Fitting a nanobody to a DUF4325 protein

A glutamate on a helix, flanked by hydrophobic side chains, lies at the heart of this site on a DUF4325 domain-containing protein from an Oxalobacteraceae bacterium. All structures and binding effects here are computed predictions; nothing is measured.

Target: MKPSLRTPNEIGIRFLGSRDRARELRHQVEKMLAESGEVTLDFSDIQVGQSFVDELVGVLLLVRGPGVLEQLIFKSCAPNVRAAIEFVVADRYDEYVRTRAH

Starting nanobody: QVQLQESGGGLVQPGGSLRLSCAASGRTFSDNSMSWFRQAPGKEREFVAVAPAGGVRAFYADSVQGRFTVSRDDAKNTVYLQMNSLKPEDTAVYYCAISEWDNGRISFPYWGQGTQVTVSS

In silico complex, binder last:
Amino acid sequence: MKPSLRTPNEIGIRFLGSRDRARELRHQVEKMLAESGEVTLDFSDIQVGQSFVDELVGVLLLVRGPGVLEQLIFKSCAPNVRAAIEFVVADRYDEYVRTRAH
Amino acid sequence: QVQLQESGGGLVQPGGSLRLSCAASGRTFSDNSMSWFRQAPGKEREFVAVAPAGGVRAFYADSVQGRFTVSRDDAKNTVYLQMNSLKPEDTAVYYCAISEWDNGRISFPYWGQGTQVTVSS
Repeated sequence: MKPSLRTPNEIGIRFLGSRDRARELRHQVEKMLAESGEVTLDFSDIQVGQSFVDELVGVLLLVRGPGVLEQLIFKSCAPNVRAAIEFVVADRYDEYVRTRAH
Repeated sequence: QVQLQESGGGLVQPGGSLRLSCAASGRTFSDNSMSWFRQAPGKEREFVAVAPAGGVRAFYADSVQGRFTVSRDDAKNTVYLQMNSLKPEDTAVYYCAISEWDNGRISFPYWGQGTQVTVSS
């Protein structure tokens, strides 16, 4: 009975990606969130730029609100990937609050 | 209650130096990344520098690489930004931020109130 015990859902991010690749993965993540309510993003052995992280995570935060962060687990992040996530989350959260406060 | 307070901003001539401090209170952040951002009037906020936890190498925006140095004193729960060779384009409000991580989850980052840096003749 393995599917009923599968949580969190994981998706691997394995190659240096473009914004187009990140958008494709973001749509897949959105489907997985609807199915399980929690997604693990595995950043093993990858080089990703800030624009990739922004399209994957930043757009999710803007569209769904900061509460989406409670549904995401970031796994195997190298220091530069971790820093990119921190910046993107901080910047887009601030943008979300500013656009709602007006 | 977590609070971040930046200090050390001011008016300085081109080529001058300033040292910014950001003191955190409410809990210890020795295991967290501590970052500096800035926002000039009419512009988007931009990344300046990050001091990762655990002695990991700092990262800098290209525009400040070689001129700014980020450091931290975990005993004082404080991050610093040493700014040398300042230019008029460094004029901005400087913010510190701390991201919270727990078992692979990132939560809402903490922001300071900001400190003004003005580089002008």

Numbering runs sequentially along each chain rather than by an antibody scheme. Every edit is in the binder, and each mutant is compared with the working design, the best so far.

1. Problem: Binder Arg57 in CDR2 has no steady contact, and Gly104 in CDR3 hydrogen-bonds backbone to backbone with target Phe74. What do R57P and G104L do to predicted binding? Solution: Very little, so the starting design stays. Pro57 also lacks steady contact, while Leu104 keeps the backbone bond and touches target Ile73. Framework contacts come and go, perhaps offsetting one another.

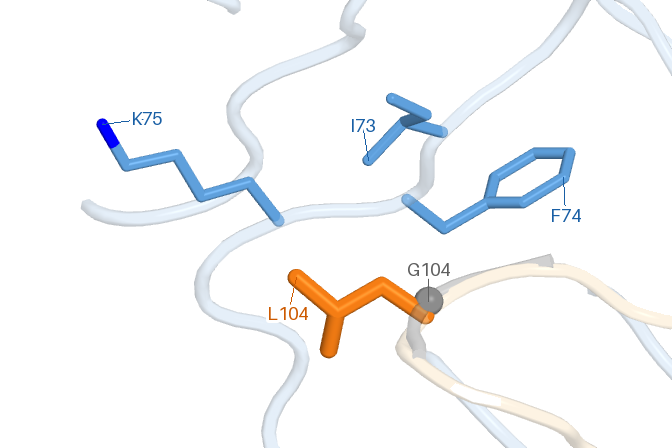
G104L beside target Ile73, Phe74 and Lys75, with the old side chain gray, the new one orange and target residues blue. Throughout, dashed lines are the polar contacts of just the one model drawn; only those that persist from model to model count as bonds in the text.

2. Problem: Binder Phe108 in CDR3 rests against target Tyr93. Should F108I be considered a downgrade? Solution: No, it is a predicted upgrade and joins the working design. Ile108 keeps Tyr93 and also meets target Pro66 and Leu69. A compact aliphatic side chain probably fits this hydrophobic patch better than a flat ring.

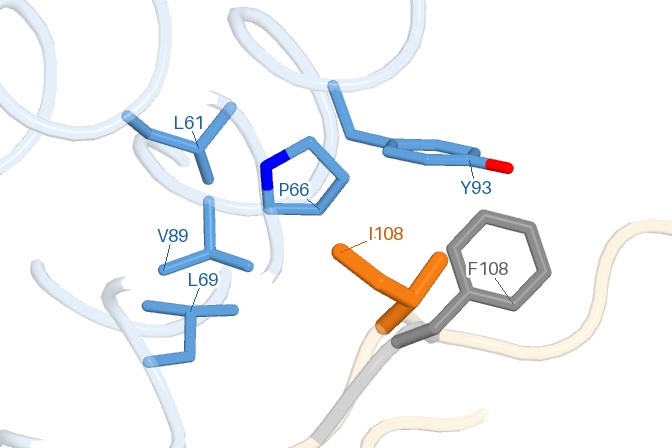
F108I among target Pro66, Leu69 and Tyr93.

3. Problem: Binder Ser33 in CDR1 hydrogen-bonds to target Glu86, and Asn103 in CDR3 grazes target Ile73. Would S33D with N103D hurt the grip? Solution: No, the predicted grip improves greatly, and both edits are carried forward. Asp33 forms a salt bridge with target Arg82, despite lying against the like-charged Glu86, while Asp103 still only grazes Ile73. Binder Arg45 also gains a salt bridge to target Asp91. The Arg82 pairing is a plausible cause, though this mutant cannot separate the edits.

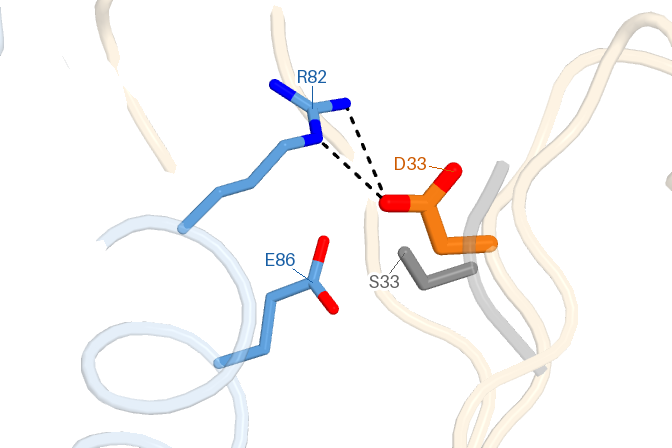
S33D beside target Arg82 and Glu86.

4. Problem: Binder Ser99 in CDR3 sits against target Glu86. Does S99R improve affinity? Solution: No, predicted affinity drops sharply, and Ser99 stays. The mutant yields no reliable bound structure, so its contacts cannot be read. A nearby opposite charge is apparently not enough to make arginine fit.

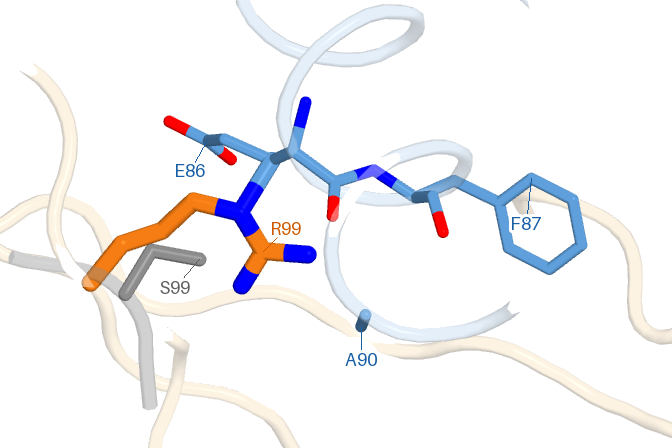
S99R near target Glu86, Phe87 and Ala90.

5. Problem: Binder Ile106 in CDR3 nestles among target Phe74, Ile85, Glu86 and Val89. Would the I106Y mutant lose grip? Solution: Yes, its modelled grip loosens greatly, and the edit is dropped. Tyr106 touches the same residues, but binder Asp33, Arg45 and Phe59 each lose a contact. The larger, more polar ring may push the partners out of register.

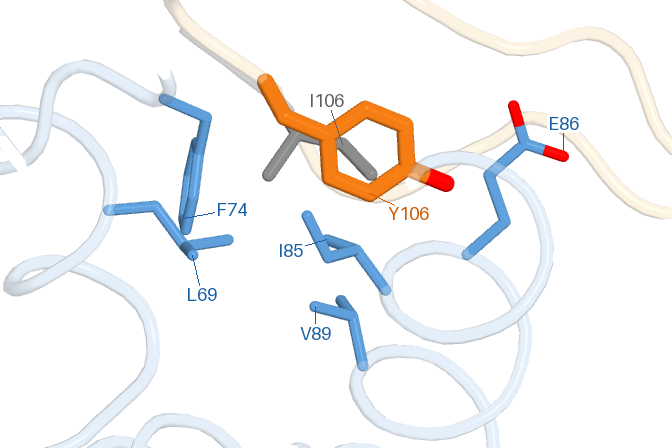
I106Y among target Phe74, Ile85, Glu86 and Val89.

6. Problem: Binder Trp101 in CDR3 covers target Phe74, Arg82, Ile85 and Glu86, and hydrogen-bonds to Glu86. How does W101F rate? Solution: Very harmful to predicted binding, so Trp101 stays. Phe101 keeps those neighbours but loses the hydrogen bond, and binder Phe37 and Phe47 each shed a contact. Tryptophan's broad ring and its NH donor probably both matter.

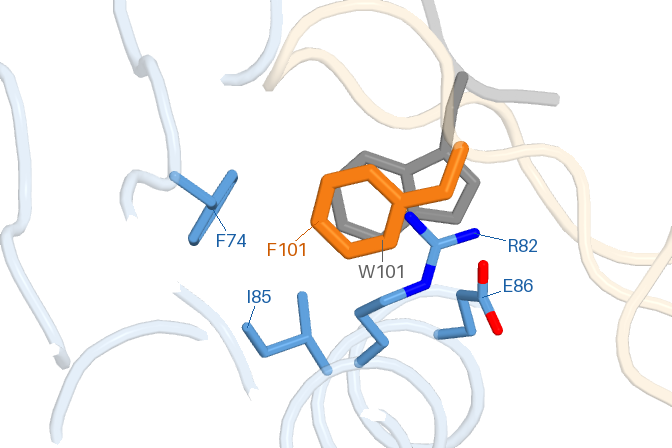
W101F against target Phe74, Arg82, Ile85 and Glu86.

7. Problem: Binder Asp33 pairs with target Arg82, and both it and Ser99 touch target Glu86. What follows from D33R with S99R? Solution: Predicted binding becomes far weaker, and neither edit is kept. No dependable docking emerges. Arg33 could repel Arg82, but S99R alone is already damaging, so the share due to D33R is unknown.

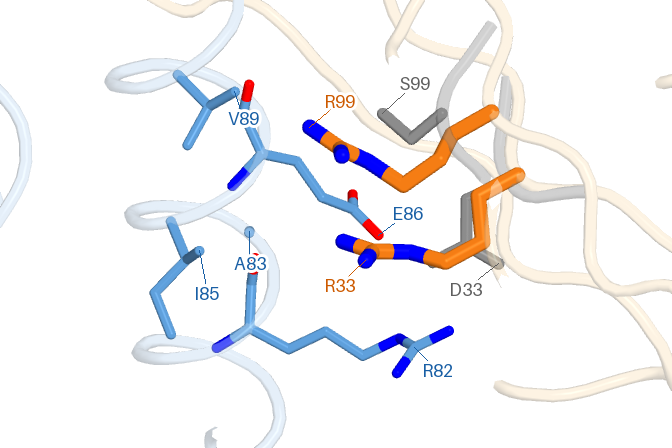
S99R and D33R, overlaid on the working design's pose, near target Arg82 and Glu86.

8. Problem: Binder Arg105 in CDR3 forms a salt bridge with target Glu38 and leans on target Ile73. Is R105F a downgrade? Solution: No, it is predicted to be a lateral move, and Arg105 stays. Phe105 gives up the bridge and lies against target Glu70, Leu72 and Ile73. The added packing may make up for the lost charge pair.

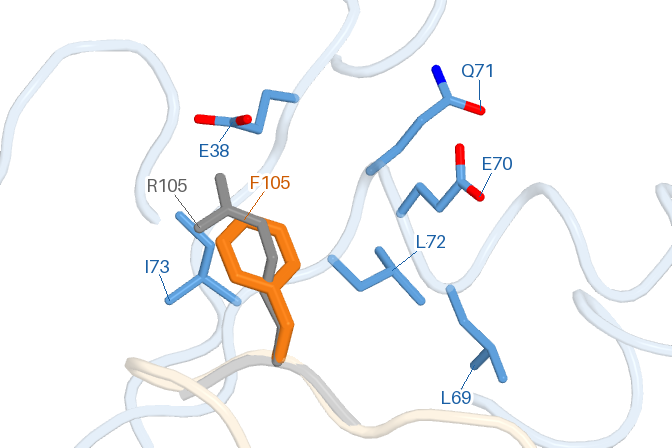
R105F near target Glu38, Glu70, Leu72 and Ile73.

9. Problem: Binder Phe59 in CDR2 touches target Asn80 and Ala83. Would F59S hurt the grip? Solution: No, binding is expected to hold steady, and the working design is unchanged. Ser59 makes no lasting contact, which suggests that the ring contributes little.

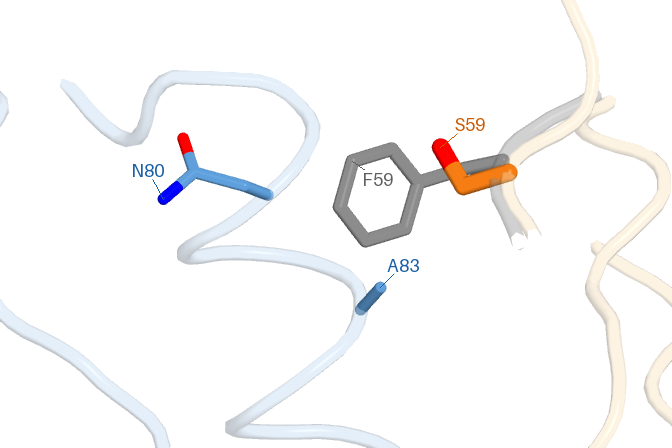
F59S near target Asn80 and Ala83.

10. Problem: In the binder's CDR3, Ile108 now contacts target Pro66 and Tyr93, and Pro109 contacts target Ala90. Does I108P with P109A improve affinity? Solution: No, computed affinity is steady, and neither edit is adopted. Pro108 keeps Tyr93 and trades Pro66 for Leu69, while Ala109 still meets Ala90. Compact nonpolar residues seem to suffice here.

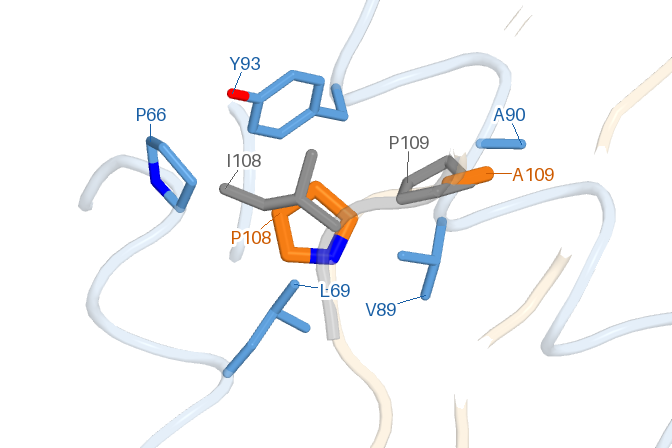
I108P and P109A near target Pro66, Leu69, Ala90 and Tyr93.

11. Problem: Binder Ser99 touches target Glu86, while Ser107 in CDR3 only brushes target Leu69 and Val89. Would S99Y with S107G lose grip? Solution: Yes, the predicted grip is much looser, and both serines stay. Tyr99 adds target Ala90 and Gly107 remains marginal, but binder Arg45 loses target Phe87 and Asp91. Crowding by the ring or a floppier loop could be responsible.

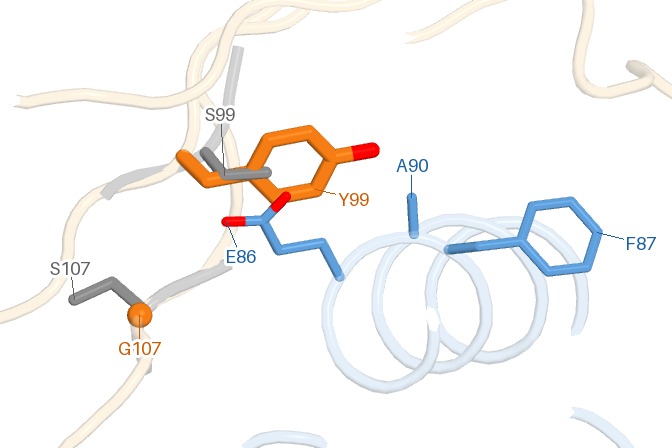
S99Y and S107G, with target Glu86, Phe87 and Ala90.

12. Problem: With binder Ser99 resting on target Glu86, how does S99N rate? Solution: Harmful to predicted binding, so it is set aside. Asn99 still touches Glu86, but binder Phe47 and Phe59 leave target Ala83, and Arg45 leaves target Phe87. The amide may nudge the binder out of its seating.

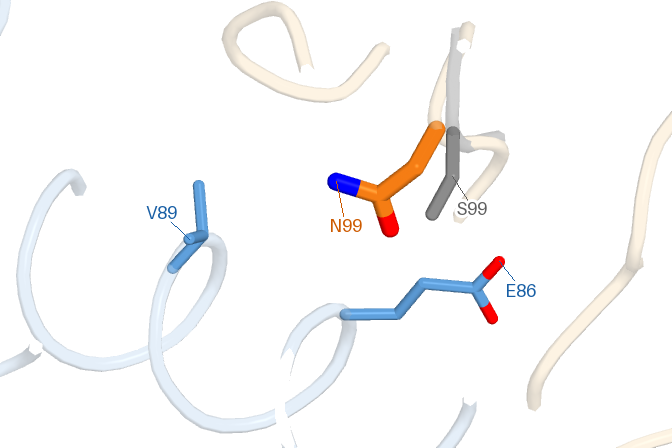
S99N near target Glu86 and Val89.

13. Problem: Binder Asp103 only skims target Ile73. What consequence does D103G have? Solution: Predicted binding is essentially unchanged, and Asp103 stays. Gly103 has no steady contact, and binder Arg45 lets go of target Phe87 and Asp91 at no evident cost. This points to S33D as the main source of the gain in mutant 3.

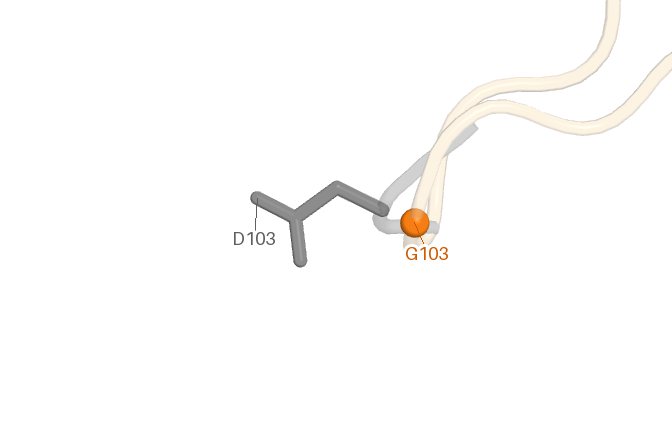
D103G, with no target residue close enough to draw.

14. Problem: Binder Asp33 bridges to target Arg82 and lies against target Glu86. Should D33I count as a downgrade? Solution: Yes, a large predicted one, so Asp33 stays. Ile33 touches Glu86 but cannot pair with Arg82. Binder Asp31 takes over that pairing, while Arg45 and Phe47 lose contacts. The negative charge seems to serve best from position 33.

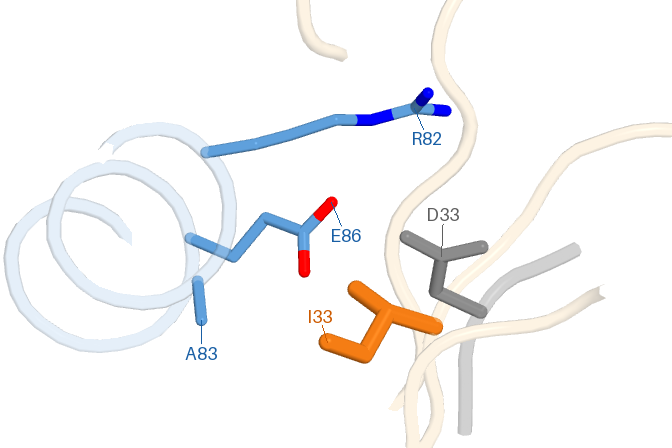
D33I near target Arg82, Ala83 and Glu86.

15. Problem: Binder Asp33 and Trp101 both contact target Arg82 and Glu86, and Trp101 also covers target Phe74 and Ile85. Would D33P with W101Y hurt the grip? Solution: Yes, predicted binding weakens severely, and both edits are dropped. The bound arrangement is too uncertain to interpret. Both positions are sensitive to single edits, so either change could be responsible.

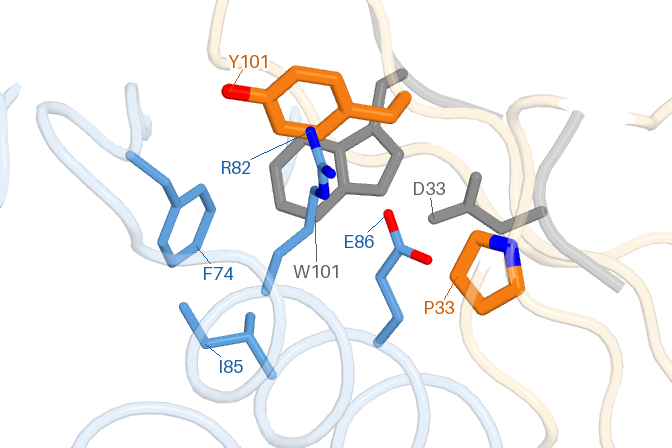
W101Y and D33P near target Phe74, Arg82, Ile85 and Glu86.

16. Problem: Binder Ser99 meets target Glu86, and Ile108 meets target Pro66 and Tyr93. Does S99E with I108P improve affinity? Solution: No, predicted affinity is about level, and the working design stands. Pro108 again touches target Leu69 and Tyr93, while Glu99 lies against the like-charged Glu86. The contacts do not explain this tolerance, but it argues against a simple size limit at 99.

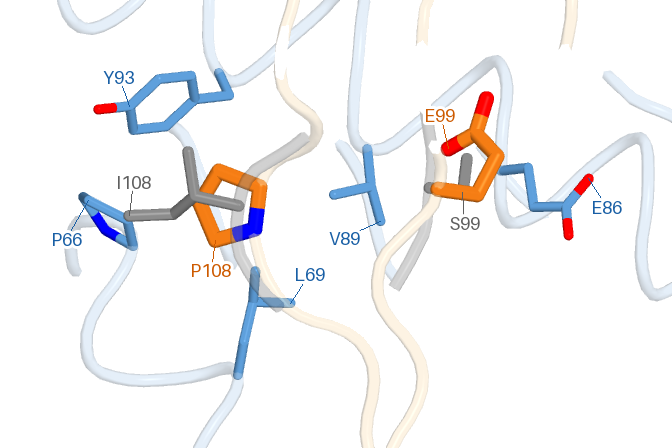
I108P and S99E near target Pro66, Leu69, Glu86 and Tyr93.

17. Problem: Binder Ser99 lies against target Glu86. Would the S99V mutant lose grip? Solution: Yes, its modelled grip loosens, and Ser99 stays. Val99 keeps Glu86, but binder Ile106 loses target Ile85 and Glu86, and Ile108 loses target Pro66. The branched side chain may shift CDR3.

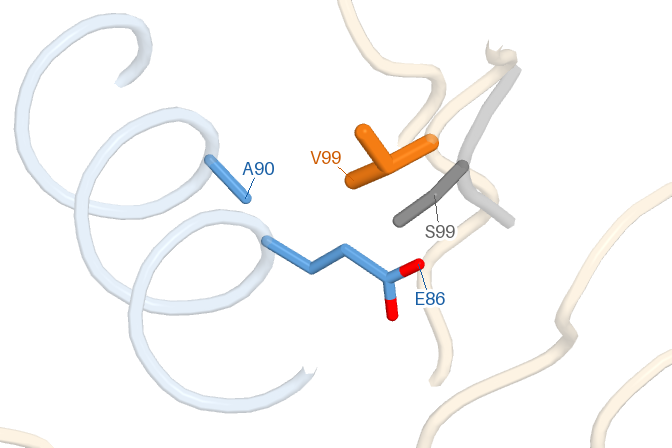
S99V near target Glu86 and Ala90.

The best design overall is mutant 3, carrying S33D, N103D and F108I. It is predicted to bind far better than the start, with a confidently modelled interface.

Final nanobody: QVQLQESGGGLVQPGGSLRLSCAASGRTFSDNDMSWFRQAPGKEREFVAVAPAGGVRAFYADSVQGRFTVSRDDAKNTVYLQMNSLKPEDTAVYYCAISEWDDGRISIPYWGQGTQVTVSS

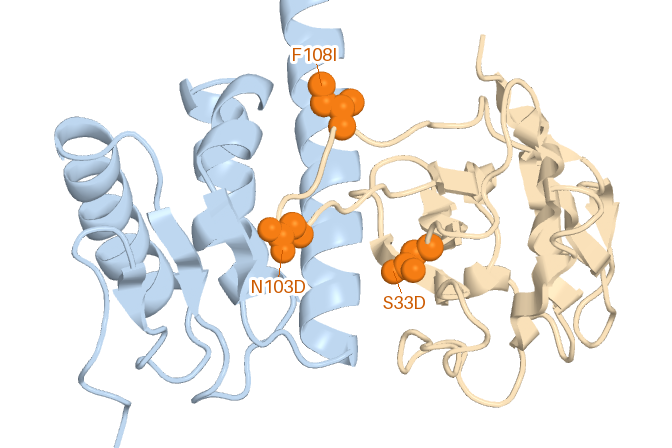
The final complex, with the target pale blue, the binder pale orange and side chains that differ from the start as orange spheres.

What does this target want? The predictions favor a binder with aspartate at 33 to pair with target Arg82, tryptophan at 101 to cover the surface by target Phe74 and hydrogen-bond to target Glu86, and isoleucine at 106 against target Ile85 and Val89. They favor a compact nonpolar residue at 108 beside target Tyr93, and serine at 99, although glutamate is tolerated there alongside Pro108. The modelled interface also includes a backbone bond from binder 104 to target Phe74, framework aromatics over target Phe87 and Ala90, and binder Arg45 paired with target Asp91 and Asp94.

Binder positions 59, 103 and 105 look forgiving. The predictions disfavor isoleucine at 33, phenylalanine at 101, tyrosine at 106, and arginine, asparagine or valine at 99.